The binder covers a mostly helical, methionine-rich surface of its target, a DUF2383 domain-containing protein. Charged side chains border this oily patch, and a loop histidine sits at one end.

Target: MEEHTISLLKECSSGCKMAMRTIQQVREYARDEKLERLLDAYEKKHRDLEKSTIQLLEHYNKKDEEPGKMAEFMAKMDIEMKMLVHADSHQIAKLMMDGCNMGIQALSEKINQYTEASKESLDIAKKIVKAEEDFMAEMKEFL

Starting binder: NDDDDEEEEQEEEVERKFEKAQEILLREGKEFVLDAKKEINEELSDLSEDARIAILAEIVDTLKGIIRIALPKIYEILRSLN

Here is the predicted structure of the unmutated complex.
């Protein structure tokens, strides 16, 4: 159903934007070369997946979706304050894993809810979940 | 029409003020965390660094909770005044 497809794609778009902005926010604090490369790689991964999401939304004359303003502010504040307390790879890994877990849960719930979404939209959503799972796994070594 | 335009302008003004309130809370919250860090490092210098970090982390979590509760209330006040 078109309604399910649009709703799922908007969740994908807002989730990718949140992930990219979260990664960008911690990027300046990364000092470990491998962590820097992982952050850059997963920012690019989310950027590419959002581009695919936006292209599909254009077929329905819809635009990308911003994260909720309240949710984005709270995430930004949480990260900025925690970096003031302690700014190292361990803290970055904890913050990234928390974000990945939240993203996996939120998007997986929408995948299950929007059962009539197009195959293309479901495939993109599942690729985002996979990227979040892989990113979380990569962060474990920095704990 | 005029009614739609006036309502939209009122919503934009509320949003602008809400964004300003968020900026104030973020700025003041960060200053509070920095001040707390300085005081804890000075007054609890006999604790390990890990212990002082743990105390500060709890303070940050508490402040986050206070702000999470305050923001919807602030938004409601701003809407009721405009």
């Amino acid at each position: 159903m078109e309604e399910h497809t649009i709703s799922l794609l908007k969740e994908c778009s807002s989730g990718c934007k949140m992930a990219m902005r979260t990664i960008q926010q911690v990027r300046e604090y990364a000092r470990d070369e491998k962590l820097e490369r992982l952050l850059d790689a997963y920012e690019k991964k989310h950027r590419d997946l959002e581009k695919s999401t936006i292209q599909l939304l254009e077929h329905y004359n819809k635009k990308d979706e911003e994260p909720g303003k309240m949710a984005e502010f709270m995430a930004k504040m949480d990260i900025e304050m925690k970096m003031l307390v302690h700014a190292d790879s361990h803290q970055i890994a904890k913050l990234m894993m928390d974000g990945c877990n939240m993203g996996i849960q939120a998007l997986s719930e929408k995948i299950n809810q929007y059962t009539e979404a197009s195959k293309e939209s479901l495939d993109i959503a599942k690729k985002i979940v996979k990227a979040e799972e892989d990113f979380m796994a990569e962060m474990k070594e920095f704990l | 029409n005029d009614d739609d335009d006036e309502e939209e302008e009122q919503e934009e003004e509320v949003e602008r003020k809400f964004e300003k309130a968020q900026e104030i809370l973020l700025r003041e919250g960060k200053e509070f965390v920095l001040d707390a860090k300085k005081e804890i490092n000075e007054e609890l210098s006999d604790l390990s660094e890990d212990a002082r970090i743990a105390i500060l982390a709890e303070i940050v979590d508490t402040l986050k909770g206070i702000i999470r509760i305050a923001l919807p209330k602030i938004y409601e006040i701003l809407r009721s005044l405009n």

The binder lays two helices against the target stretch from K69 to H86. All structures here are predicted, and every binding outcome is computed from them rather than measured. Each design edits the template, meaning the best design so far.

## Design 1

Following V33I + S45P, how does the binder compare with the starting template? It is predicted to bind better, and both edits are kept.

On helix 1, I33 meets target M81 and L84 as valine did, with one more carbon to offer these nonpolar partners. Loop position 45 makes no lasting target contact either way, though proline may stiffen the loop. Either edit could be responsible.

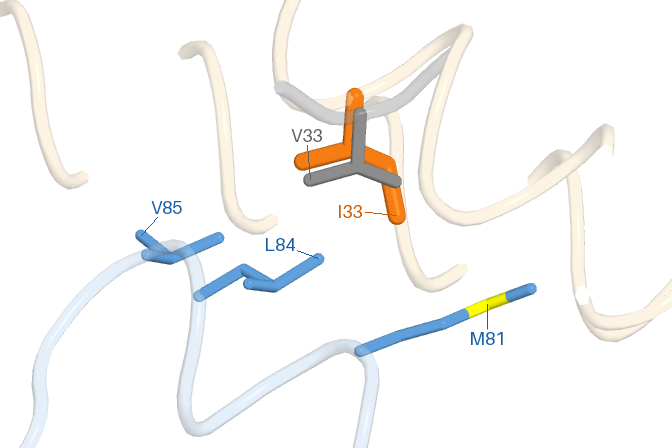
V33I beside target M81, L84 and V85, with the old side chain gray, the new one orange and target residues blue. The close-ups each come from a single predicted structure, whose polar contacts are dashed; only those that persist from model to model count as bonds in the text.

## Design 2

Is it true that L34N + A57V + V60L would leave binding unaffected? No, predicted binding drops, and the template stays.

N34 still meets target L84, but sets a polar amide against a hydrocarbon. On helix 2, V57 only grazes the target, while L60 reaches target K82 as well as M81. Binder I33 loses its hold on target M81 and L84, suggesting that the added bulk crowds the interface.

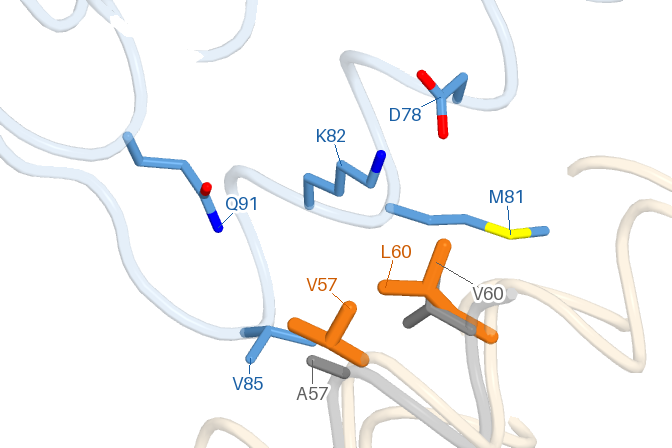
V60L and A57V with target D78, M81, K82, V85 and Q91.

## Design 3

Does Q22M + L26Y + V60A favour binding or disfavour it? The prediction favours it, and this becomes the template.

On helix 1, Y26 keeps leucine's contacts with target F73 and M77 and adds K76 and E80. A ring tipped with a hydroxyl plausibly suits this boundary between oily and charged surface. M22 gives target F73 a less polar partner, and little A60 still reaches target M81. Binder E19 also gains a salt bridge to target K69. No single edit can claim the gain.

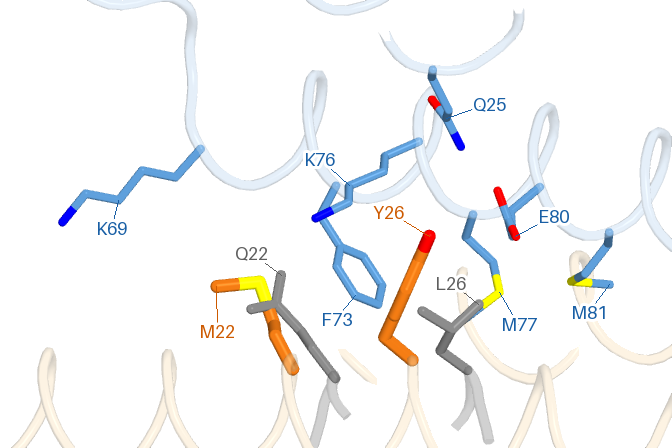
L26Y and Q22M with target residues including F73, K76, M77 and E80.

## Design 4

How does the binder compare with the template after I33S + P72G? It is predicted to bind far worse, and neither edit is kept.

In the template, I33 lightly brushes target M81, L84 and V85; serine brushes only M81. On helix 2, glycine loses proline's contact with target M70. Reduced nonpolar cover may contribute, though these small changes hardly explain so large a drop.

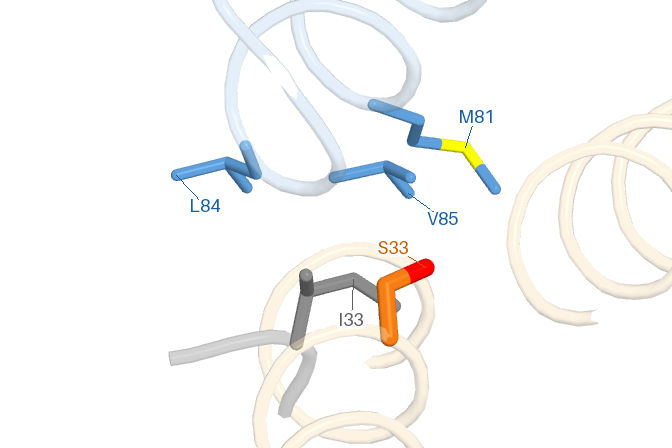
I33S with target M81, L84 and V85.

## Design 5

Would M22T + Y26K leave binding unaffected? No, computed binding falls sharply, so the template stands.

Both new residues still touch target F73, but K26 gives up tyrosine's contacts with target K76, M77 and E80. The salt bridge from binder E19 also goes. A slender, charged lysine is probably a poor substitute for a broad ring, though the shorter T22 may share the blame.

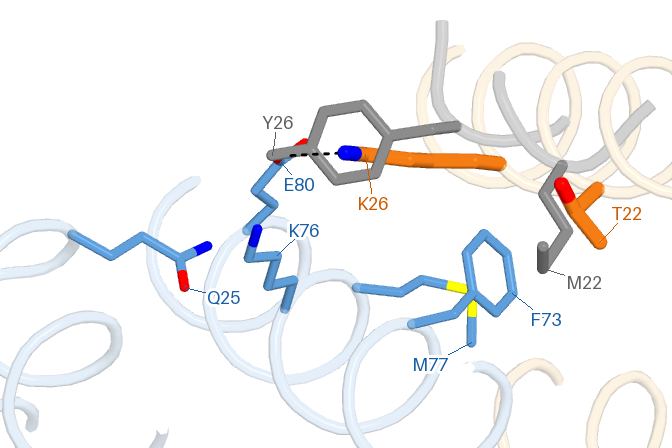
Y26K and M22T near target F73, K76, M77 and E80.

## Design 6

Does M22W + L63V favour binding or disfavour it? The prediction strongly disfavours it, and both edits are dropped.

W22 extends beyond target F73 to K69 and M70, while V63 on helix 2 still meets target M81. Binder P72 loses target M70. Tryptophan may displace its neighbours, or valine may support the helix less well than leucine. Touching more residues does not guarantee a better fit.

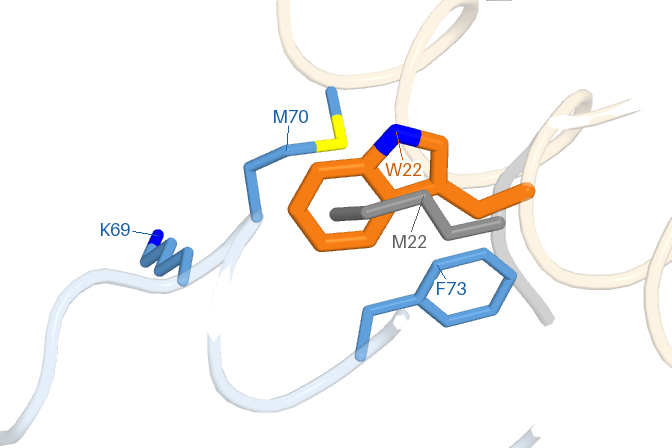
M22W with target K69, M70 and F73.

## Design 7

Following L25I + I53A + P72A, how does the binder fare? It is expected to bind worse than the template, which stays.

Position 25 skims target F73 and M77 with either side chain. On helix 2, A53 loses isoleucine's contact with target H86, and A72 loses proline's with target M70. Trimming contacts at both ends of the patch is a plausible cause.

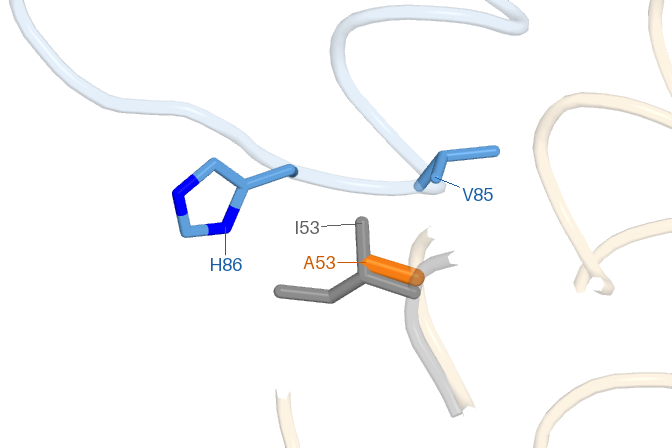
I53A with target V85 and H86.

## Design 8

Is binding indifferent to I33A + K64L + L71I? No, modelled binding weakens, and the edits are set aside.

A33 rests against target M81 and L84, and I71 retains target M70 and F73. On helix 2, L64 lies against target M77, D78 and M81 but cannot form lysine's salt bridge to D78. Covering that carboxylate with a hydrocarbon may cost more than the new contacts return.

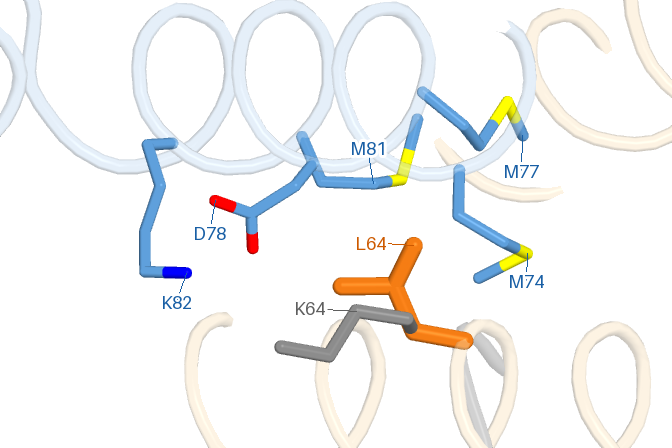
K64L with target M74, M77, D78, M81 and K82.

## Design 9

Does L25F + D61L + L71A help binding or hinder it? It greatly hinders predicted binding, so the template is unchanged.

F25 remains peripheral. L61 removes a negative charge near target D78, which should be welcome, but makes no stable contact. A71, on helix 2, keeps target M70 and loses F73. Uncovering that ring is a likely contributor to the drop.

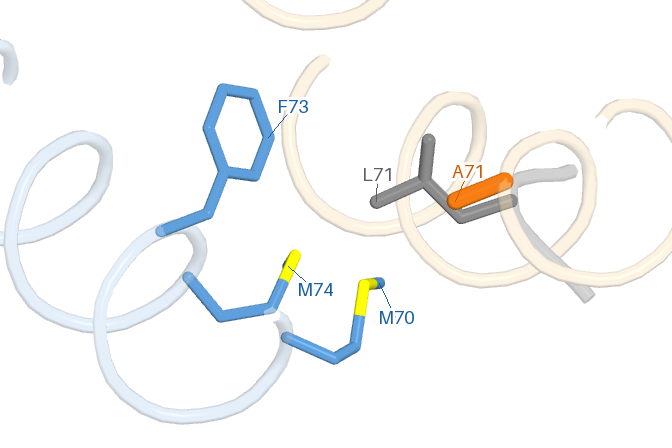
L71A with target M70, F73 and M74.

## Design 10

With Y26R + L56R + D61E, how does the binder compare with the template? It is predicted to bind far worse, and nothing carries forward.

R26 forms a salt bridge with target E80 but loses K76 and M77. R56 keeps leucine's contact with target V85 and hydrogen-bonds to its backbone, while binder K37 loses its bond to the backbone of target L84. E61 leaves a like charge near target D78. The new polar links apparently fail to repay what is lost.

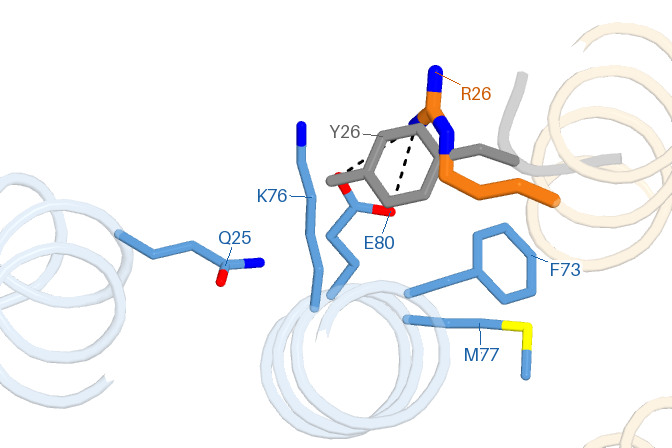
Y26R near target F73, K76, M77 and E80.

## Design 11

Is it true that Y26R + R68Y + P72Y would leave binding unaffected? No, binding is expected to drop, and the template holds.

R26 again pairs with target E80 at the expense of K76 and M77. On helix 2, Y68 adds target M70 to arginine's contact with M74, whereas Y72 loses M70. The repeated pattern suggests that covering target M77 matters more at position 26 than pairing charges.

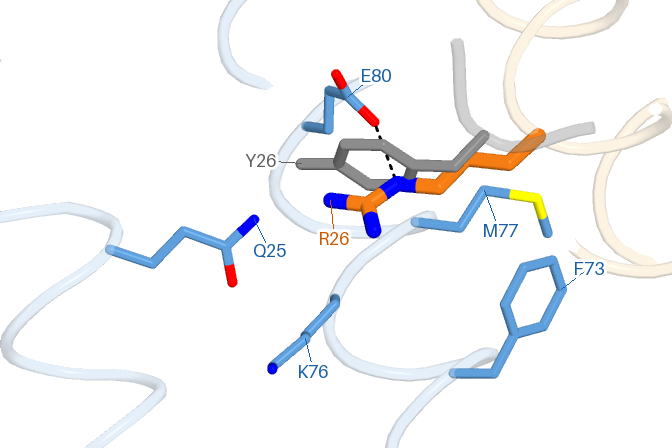
Y26R with target Q25, F73, K76, M77 and E80.

## Design 12

Does F18Q + P72I + L81A favour binding or disfavour it? It favours computed binding, and all three edits enter the template.

On helix 1, Q18 gives up phenylalanine's contact with target M70. I72 only grazes that methionine, and binder M22 now settles against it. Binder position 81 has no lasting target contact before or after. Rearrangement around target M70 may help, as may removing a proline from helix 2, but the contacts offer no clear explanation.

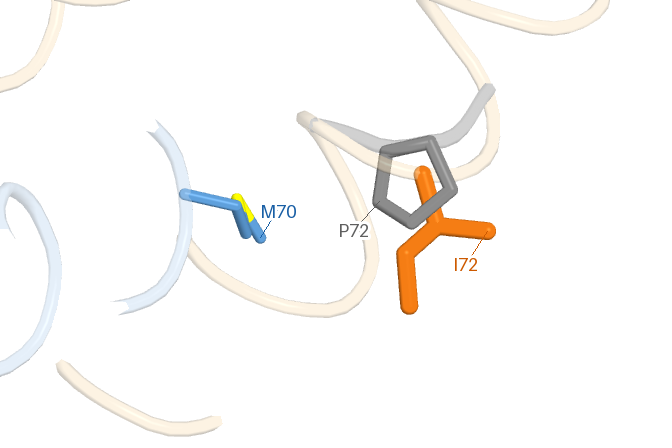
P72I with target M70.

## Design 13

Following I33L + A60L + I72K, how does the binder compare with the template? It is modelled to bind far worse, and the edits are discarded.

L33 and L60 both keep target M81, adding V85 and K82 respectively, while K72 leaves target M70. Meanwhile binder Y26 loses target K76 and E80. As in design 2, leucine at 60 accompanies lost contacts on helix 1, so it may wedge the surfaces apart.

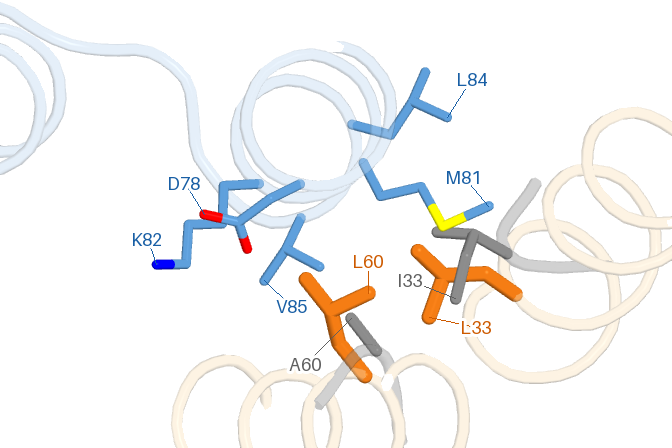
A60L and I33L with target D78, M81, K82, L84 and V85.

## Design 14

Would K64Y + L71Y leave binding as it is? No, predicted binding declines, and the template remains.

Y71 keeps target M70 and F73 and adds a hydrogen bond to the M70 backbone, though binder M22 loses that residue. Y64 gains target M81 but forfeits the salt bridge to D78. Together with design 8, this suggests that lysine's charge is useful here.

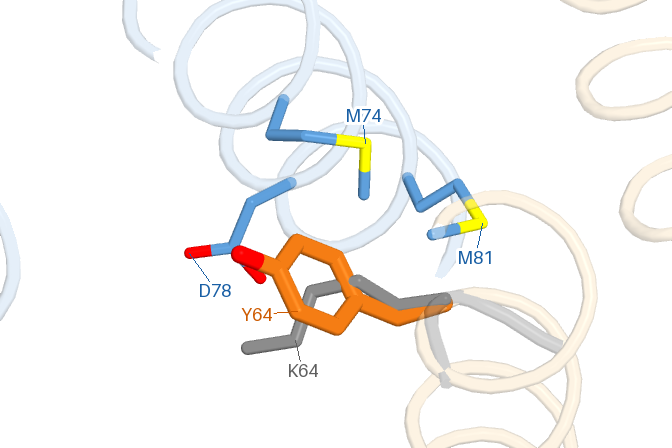
K64Y with target M74, D78 and M81.

## Design 15

Does E15D + I72D favour binding or disfavour it? Neither, it seems: predicted binding is about the same, so the template is retained.

On helix 1, the shorter D15 loses a glancing contact with target K69. D72 skims target M70 as isoleucine did. Both positions lie at the rim, which probably explains why even a new charge is tolerated.

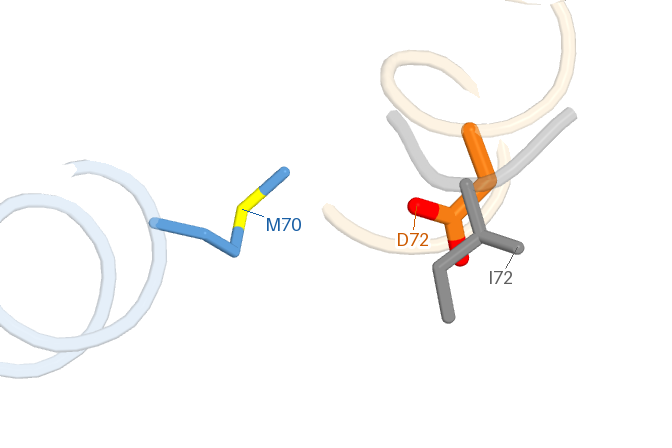
I72D with target M70.

## Design 16

After Y26E + D61S + L63F, where does the binder stand against the template? Its computed binding is far worse, and no edit is adopted.

E26 still touches target F73 and M77 and forms a salt bridge to K76, but loses E80. S61 removes the like charge near target D78. F63 stays on target M81, while binder I67 loses target M77. A carboxylate may suit this oily surface poorly, and the larger F63 may disturb its neighbours.

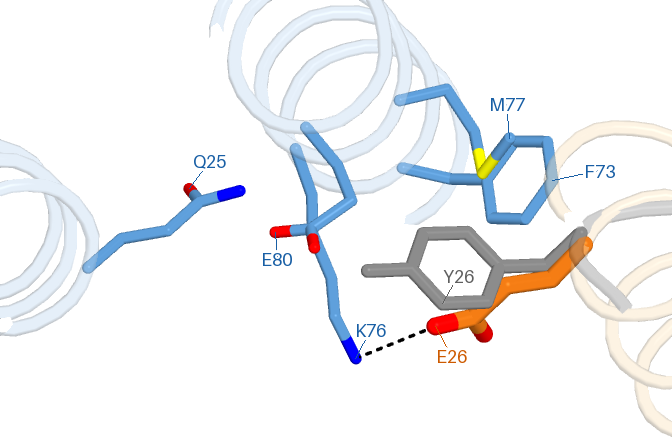
Y26E near target F73, K76, M77 and E80.

## Design 17

Is it true that E15V + I53V + L56Q would leave binding unaffected? No, it is predicted to drop, and the template stays.

The partners are unchanged: V15 grazes target K69, V53 meets target H86 and Q56 meets target V85. Binder K37 even gains a hydrogen bond to the V85 backbone. The contacts do not explain the loss, though smaller or more polar side chains may cover this end less well.

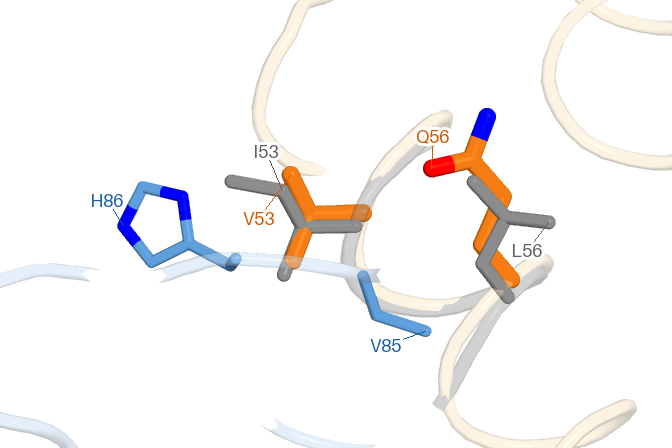
I53V and L56Q with target V85 and H86.

## What this target wants

The best binder overall is design 12, predicted to bind far better than the start, with a confidently modelled interface. It carries F18Q + Q22M + L26Y + V33I + S45P + V60A + P72I + L81A.

Final binder: NDDDDEEEEQEEEVERKQEKAMEILYREGKEFILDAKKEINEELPDLSEDARIAILAEIADTLKGIIRIALIKIYEILRSAN

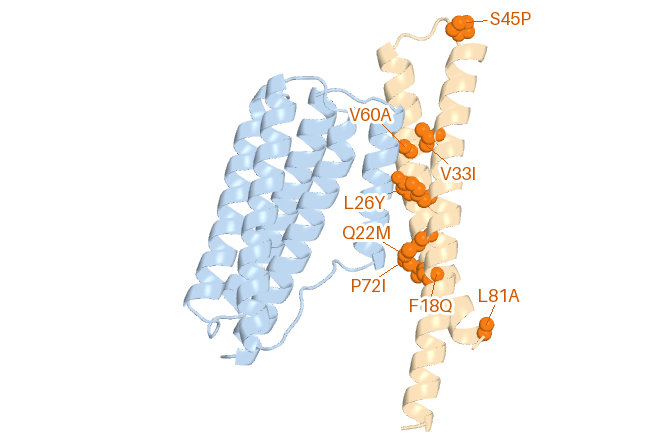
The whole final complex, with the target pale blue, the binder pale orange and side chains that differ from the start as orange spheres.

Because edits always come in groups, preferences at single positions are inferences. The predictions favour continuous nonpolar cover of the target helix. Binder M22 and L71 cover target M70 and F73, and binder I67 covers F73 and M77. Tyrosine is favoured at binder position 26, where it spans target F73, K76, M77 and E80. Around target M81, the favoured binder set is I33, L63 and a small A60. Binder L34, L56 and I53 extend the cover to target L84, V85 and H86 respectively.

At the edges, the favoured design pairs binder K64 with target D78 and binder E19 with target K69, while binder K37 hydrogen-bonds to the backbone of target L84.

The predictions argue against a charged residue at binder position 26, even one that forms a salt bridge, and against leucine at 60 or losing the lysine at 64. Designs that shrink binder positions 33, 53 or 71, or make 34 or 56 polar, are also predicted to bind worse.